# Substitutions in a nanobody designed against SsgA

The target is sporulation protein SsgA from Amycolatopsis, and the binder is a 124-residue nanobody. All structures and binding outcomes here are computational estimates, and none has been measured.

Target sequence: MSEYVLPPSGPGGGAGYSTCSHPMDFAVLCVVNGRAEVRGHFSYDSRDPYTVRAFFAQGEDDFVEWVFGRDLLADGLLRPAGHGDIRIRPSSDDHALIVIELTSPFGTAVLAAPRQALEEFLACAAEIVPFGEEHRLLDWDSELERLLAGER

Starting nanobody: QVQLVESGGGLVQAGGSLRLSCAASRRLSDLSTVAWFRQAPGKEREFVAKINIAISYTTYGDSVKGRFTISRDNAEYLVYLQMDSLKPEDTAVYYCAASSSISSSYYPESYDYWGQGTQVTVSS

Structure prediction before any mutation:
């Protein structure tokens, strides 16, 4: 085993936790600088079971990270989801695409992601922590920590 | 408003099989989770299986895992429960339930829509 290899997609992890990763290319739908595609990946970590992380390339070795709800991503595969900085919906033009709209103080980016890659990613994450069962991982550990800390 | 109608219940001998169907009045993509529950006389409703519509991910109760399979049809209106290796303990009224929430849990309170139920009786 060499120093490291980032898994291209699928499960990973370490002692006491599990992860899923899935690389994908995003099409830029609201092109301002002429870029047509952005490379990136989605990541899930069982230590933060309610969230997913999307990474979008800014340069060759640099990624911008967006953090949002796993439920929001899954809902966005079926119907428009979100109302703030992150909005996700099926593409009206191409069922194979999911539109991800990201809003910051500097503007809005509109990206299209492959539906199948998002489905594979979410299925991997659901194998680790089923939808609706996230509280069992956090409530048990958090409650114990609070009880121990509160006695001190 | 979503209407759910179960069918396929009946009498079967132990070790036998049945397939239940749940017909939805709307496309399954208008829902997020579809589940089967069951209720034996004098007992509370028990979670049997659920399917996440977005990714077709399935979850099973411990008492039925390995024997029952939840699935959906390609036409997006039907959800099935294939029940194999049936035991007398599986005797119950089986209910189809659905929610617009992806995070619907093992509890009946997480579900917005319910069918009328179909009786399954497993004789020894």
């Amino acid at each position: 085993m060499s120093e490291y290899v980032l898994p291209p997609s699928g499960p990973g992890g370490g002692a006491g936790y599990s992860t899923c990763s899935h690389p994908m290319d995003f099409a830029v739908l609201c092109v301002v600088n002429g870029r047509a595609e952005v490379r990136g990946h989605f990541s899930y970590d069982s230590r933060d079971p309610y969230t997913v992380r999307a990474f979008f390339a800014q340069g060759e070795d640099d990624f911008v990270e967006w953090v949002f709800g796993r439920d929001l991503l899954a809902d966005g595969l079926l119907r428009p989801a979100g109302h703030g900085d992150i909005r996700i919906r099926p593409s009206s033009d191409d069922h194979a695409l999911i539109v991800i709209e990201l809003t910051s103080p500097f503007g809005t980016a509109v990206l299209a992601a492959p539906r199948q890659a998002l489905e594979e990613f979410l299925a991997c994450a659901a194998e680790i922590v089923p939808f609706g069962e996230e509280h069992r991982l956090l409530d048990w550990d958090s409650e114990l920590e609070r009880l121990l800390a509160g006695e001190r | 408003q979503v209407q759910l109608v179960e069918s396929g219940g009946g009498l079967v001998q132990a070790g036998g099989s049945l397939r239940l169907s749940c017909a939805a009045s709307r496309r399954l993509s208008d829902l997020s989770t579809v589940a089967w529950f069951r209720q034996a006389p004098g007992k509370e409703r028990e979670f049997v299986a659920k399917i996440n519509i977005a990714i077709s991910y399935t979850t099973y109760g411990d008492s039925v895992k390995g024997r029952f399979t939840i699935s959906r049809d390609n036409a997006e209106y039907l959800v099935y429960l294939q029940m194999d290796s049936l035991k007398p303990e599986d005797t119950a009224v089986y209910y189809c339930a659905a929610s617009s929430s992806i995070s619907s849990s093992y509890y009946p309170e997480s579900y917005d829509y319910w069918g009328q139920g179909t009786q399954v009786t497993v004789s020894s």

Numbering runs sequentially along each chain, without an antibody scheme. The nanobody's CDR1 hydrogen-bonds to target R79 through S32 and the backbone of S29, D30 and L31.

In CDR2, A54 rests against target L77 and L78, while I55 and Y57 lie along the helical stretch from E119 to E127. Binder K50 hydrogen-bonds to the backbone of target F131.

In CDR3, I102 meets target D71, A74 and F131, S103 hydrogen-bonds to D71, and Y106 leans on E133 and R136. Each mutant is made from, and compared with, the incumbent, the best design so far.

## I55A and Y57W

The binder is altered by I55A and Y57W, and its predicted grip loosens sharply. The mutant cannot be placed reliably on the target. Alanine probably loses much of I55's contact with target E119, L122 and A123, while tryptophan may be too bulky beside A126 and E127.

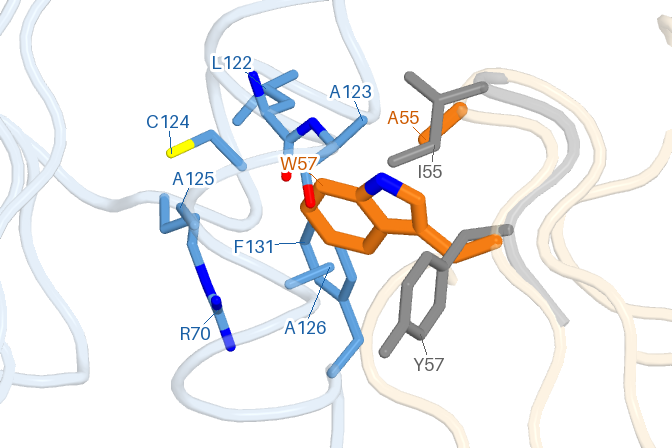
I55A and Y57W, overlaid on the earlier pose near target L122, A123 and A126, with old side chains gray, new ones orange and target residues blue. The close-ups each come from a single predicted structure, whose polar contacts are dashed; the text goes by what most predictions agree on, which may be fewer bonds.

## S100E and S105A

With S100E and S105A, the binder is expected to bind about as before. Both CDR3 serines are peripheral: S100 grazes target R79, and S105 grazes G132 and E133. The glutamate finds no lasting partner, even with an arginine nearby, and the alanine only brushes G132. Neither is kept.

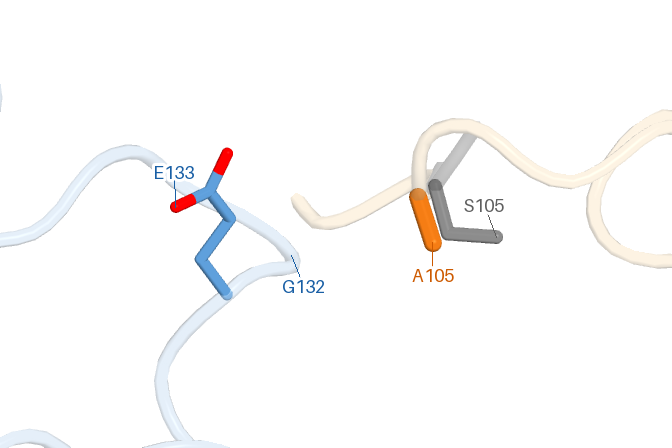
S105A beside target G132 and E133.

## I55V and Y57W

For I55V with Y57W, the computed call is strongly unfavorable. Again no dependable pose emerges. Valine retains isoleucine's branching, but tryptophan is common to both mutants at these positions, so the shorter side chain cannot be judged alone.

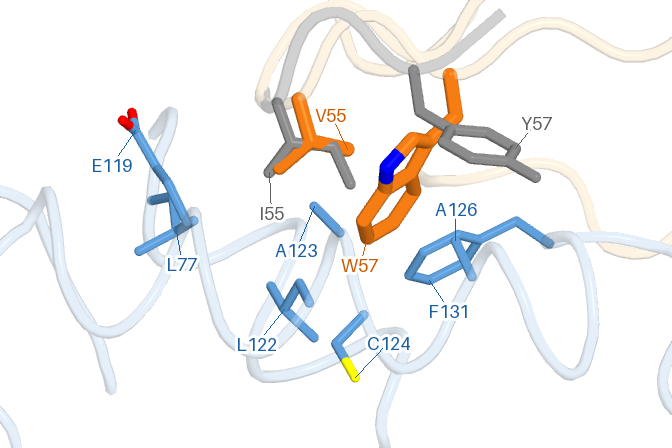
I55V and Y57W near target L122, A123 and A126.

## I55M and Y57S

I55M and Y57S greatly weaken the predicted hold. The pose is uncertain here too, with a flexible chain at 55 and no ring at 57. The original pair seems to fit the target helix closely, though the two contributions remain entangled.

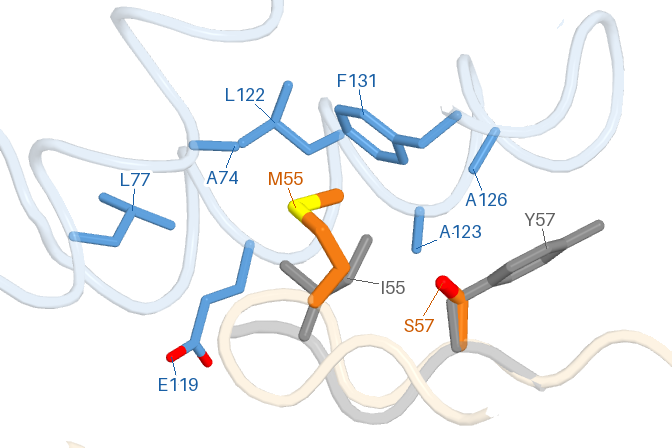
I55M and Y57S, overlaid on the earlier pose near target L122, A123 and A126.

## S29Y and L31M

With S29Y and L31M, the binder is expected to bind less avidly. Both original residues reach target R79 through their backbone, and the mutant has no trustworthy pose. Side chains can influence a loop's shape, so these may displace the bonding atoms.

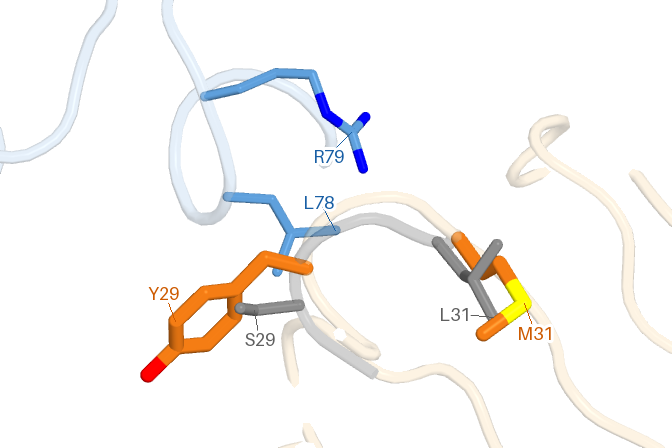
S29Y and L31M near target L78 and R79.

## S32F

S32F is predicted to be highly unfavorable. It trades the hydroxyl that bonds to target R79 for a large ring, and the model finds no convincing placement. Crowding or the lost bond could be responsible.

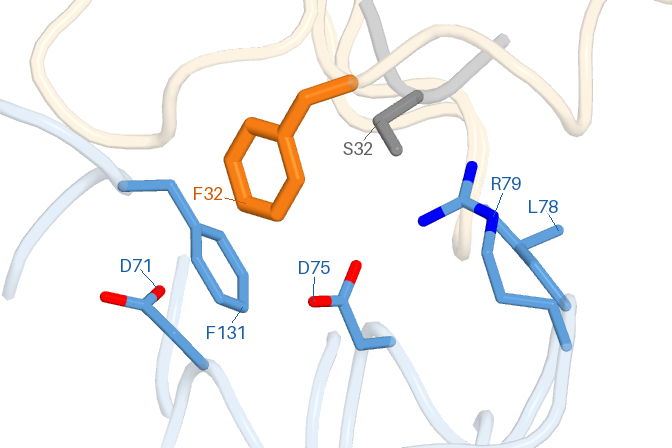
S32F near target D75, L78 and R79.

## D30Q and S32E

Introducing D30Q and S32E loosens the modelled grip severely. Both original residues hydrogen-bond to target R79, but the mutant's pose is unresolved. Although glutamate could in principle pair with that arginine, it may be too long here or be repelled by target D75.

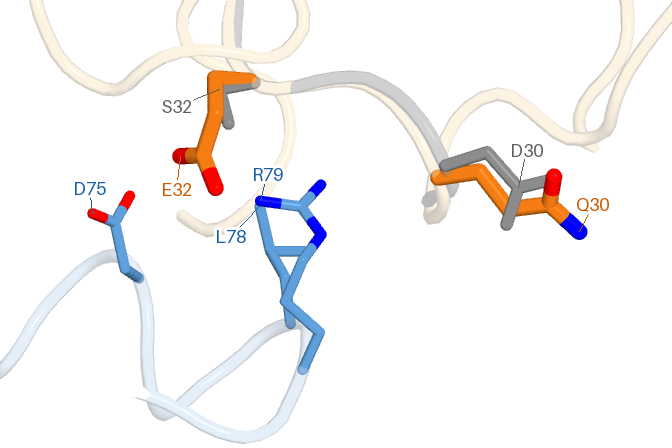
D30Q and S32E, overlaid on the earlier pose near target D75 and R79.

## S32A and I102F

With S32A and I102F, the binder is predicted to bind far more avidly. A32 gives up the hydrogen bond and merely skims target R79. F102 keeps isoleucine's contacts with A74 and F131 and extends to D75 and L78, plausibly filling a largely nonpolar patch more completely. Binder I53 also reaches target L78, and A54 reaches A74. This mutant becomes the incumbent.

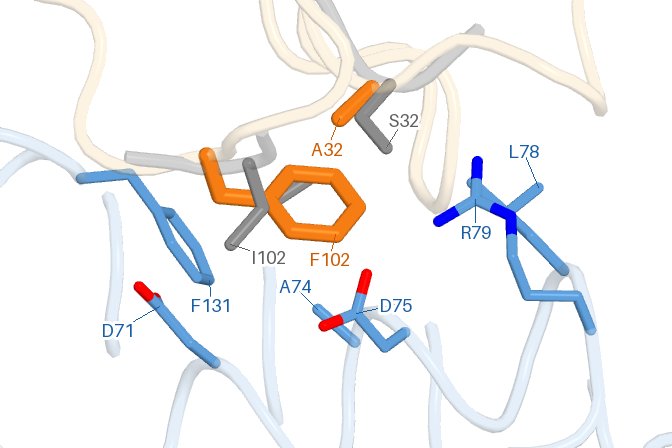
S32A and I102F among target A74, D75, L78, R79 and F131.

## F102N

The computed verdict on F102N is unfavorable. Asparagine hydrogen-bonds to target D75 and still touches F131, but abandons A74 and L78. The new polar bond apparently cannot replace the ring's nonpolar coverage, so F102 stays.

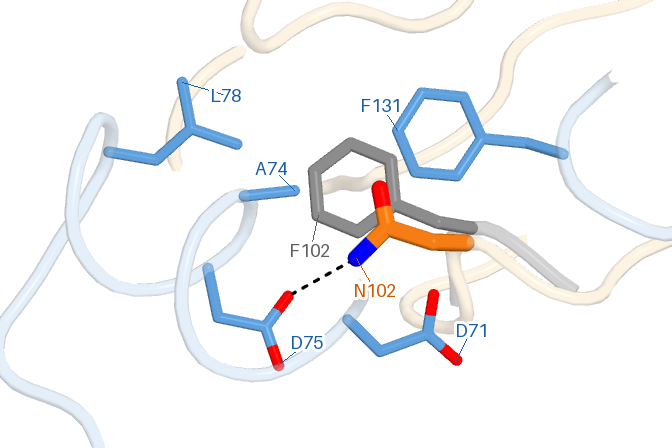
F102N among target A74, D75, L78 and F131.

## D30Y and Y57F

D30Y and Y57F together slacken the predicted grip greatly. In the incumbent, D30 only grazes target R79, and Y57 hydrogen-bonds to E127. Y30 makes a backbone bond to R79, while F57 stays against A126 and E127 without the hydrogen bond. These small shifts do not readily explain so large a loss.

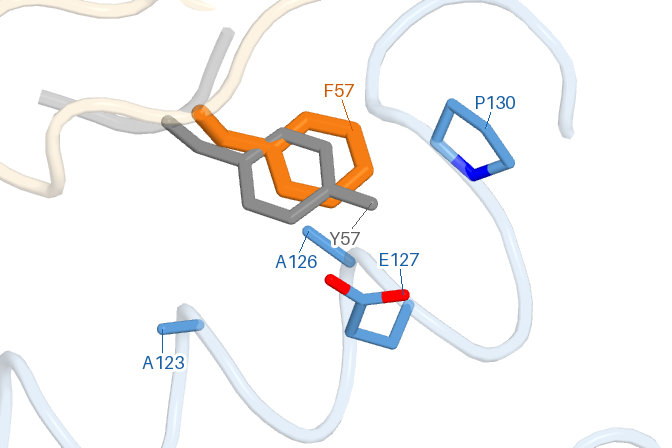
Y57F beside target A126 and E127.

## S105G and Y106T

With S105G and Y106T, the binder is expected to bind more avidly. G105 brushes target G132 and E133 as serine does, and T106 replaces tyrosine's firmer contact with E133 by a light one. The contacts offer no clear reason for the gain; smaller residues may let CDR3 settle more easily. Both enter the incumbent.

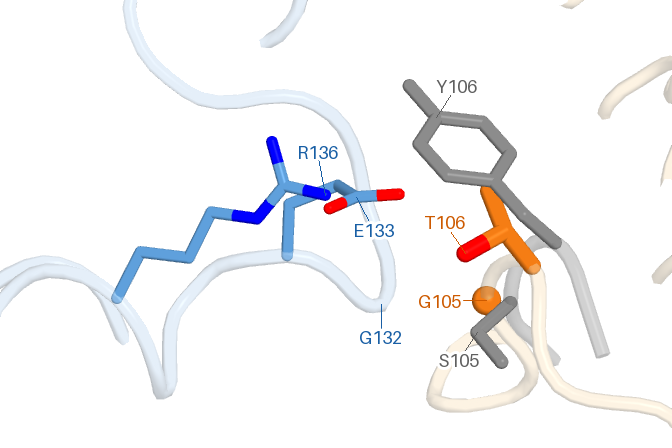
S105G and Y106T near target G132, E133 and R136.

## S110D

S110D earns a favorable prediction. Neither serine nor aspartate at this CDR3 position stays in contact with the target, yet binder K50 gains a salt bridge to target E133. The benefit is presumably indirect, perhaps through loop positioning. D110 is carried forward.

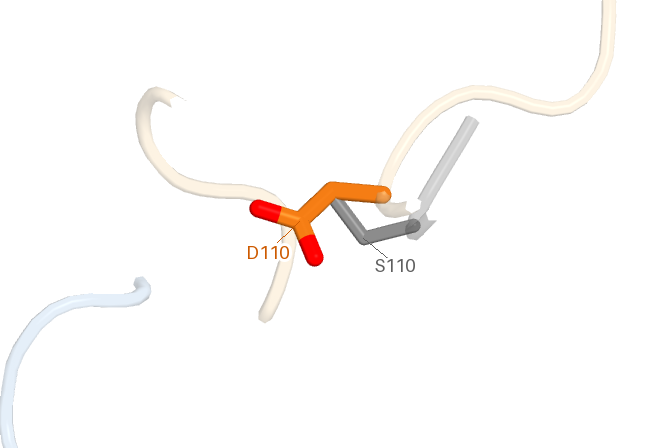
S110D, with no target residue close enough to draw.

## Y57F and T59R

Y57F with T59R leaves the predicted grip about as it was. F57 loses the bond to target E127 but touches P130. Where T59 only grazes E133, R59 forms a salt bridge, though it also nears the positive target R136. Binder K50 loses its own bridge to E133, and S29 and L31 release R79.

Gains and losses seem to cancel, and the incumbent stands. Since F57 is tolerated here, D30Y becomes the likelier cause of the earlier loss, unless R59 is compensating.

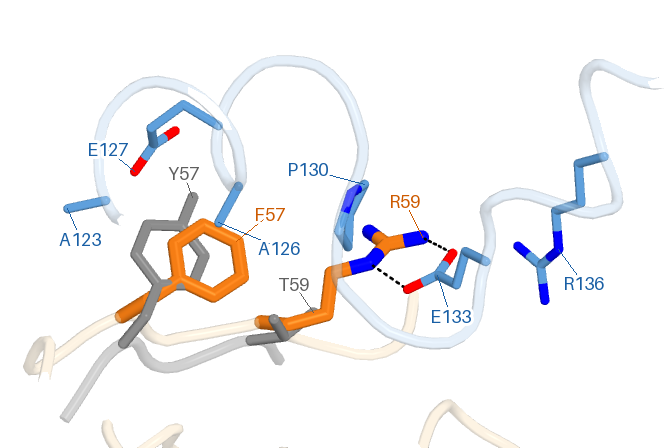
Y57F and T59R near target E127, P130, E133 and R136.

## S29A and L31F

With S29A and L31F, the binder is predicted to bind less avidly. Both backbone bonds to target R79 survive, and A29 adds contact with L78. Farther off, however, K50 loses its links to target F131 and E133, and F102 loses a backbone bond to G132. The CDR1 changes may shift the whole binder slightly.

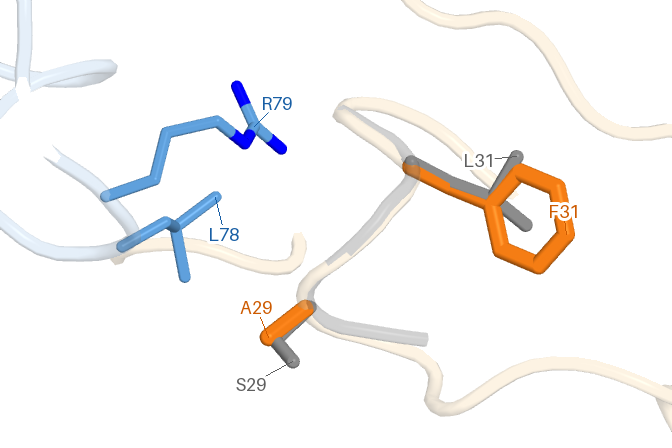
S29A and L31F near target L78 and R79.

## A32S

For the reversion A32S, the computed call is neutral. Serine restores the hydrogen bond to target R79 without evident benefit, so A32 remains. This points to I102F as the source of the earlier large gain. It also suggests that phenylalanine at 32 suffers from its bulk more than from the missing hydroxyl.

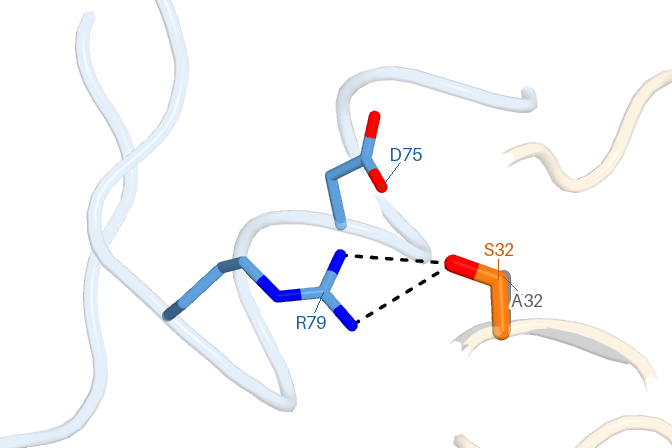
A32S near target D75 and R79.

## A54R and T106S

A54R and T106S cause a steep drop in predicted grip. S106 skims target E133 much as threonine does. R54 forms a salt bridge with target E119, but leaves A74 and L77 and approaches the like-charged R115. The S29 and L31 bonds to R79 vanish, as does K50's salt bridge. A long, charged residue in alanine's snug nonpolar site is the more plausible cause, though it is not tested alone.

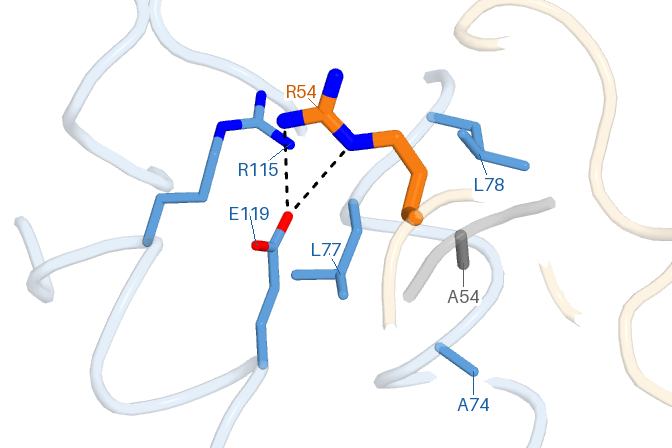
A54R among target A74, L77, L78, R115 and E119.

## The final design

The best design carries S32A, I102F, S105G, Y106T and S110D. It is predicted to bind far better than the starting nanobody, and its interface is modelled with confidence.

Final sequence: QVQLVESGGGLVQAGGSLRLSCAASRRLSDLATVAWFRQAPGKEREFVAKINIAISYTTYGDSVKGRFTISRDNAEYLVYLQMDSLKPEDTAVYYCAASSSFSSGTYPEDYDYWGQGTQVTVSS

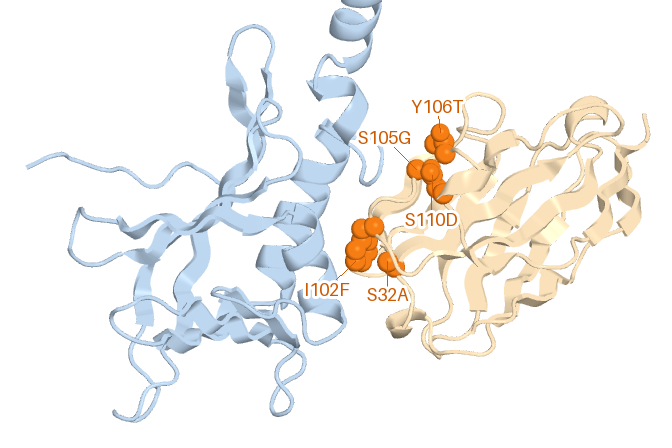
The final complex, with the target pale blue, the binder pale orange and side chains that differ from the start as orange spheres.

## What this target wants from a binder

The predictions favor nonpolar coverage of target A74, L78 and F131, best supplied here by phenylalanine at binder position 102. Beside it they favor a small A54, with I55 and an aromatic residue at 57, tyrosine by default, along the target helix from E119 to E127.

Polar anchors flank this core: the backbone of binder S29 and L31 holds target R79, and K50 engages F131 and E133. Position 32 suits alanine or serine, and CDR3 is favored with the G105 and T106 pair and with D110.

The predictions discourage larger residues at 32, asparagine at 102 and, less certainly, arginine at 54, added bulk elsewhere in CDR1, or replacing I55 and Y57 together. A new hydrogen bond or salt bridge is not expected to help when it costs the nonpolar fit or the existing anchors.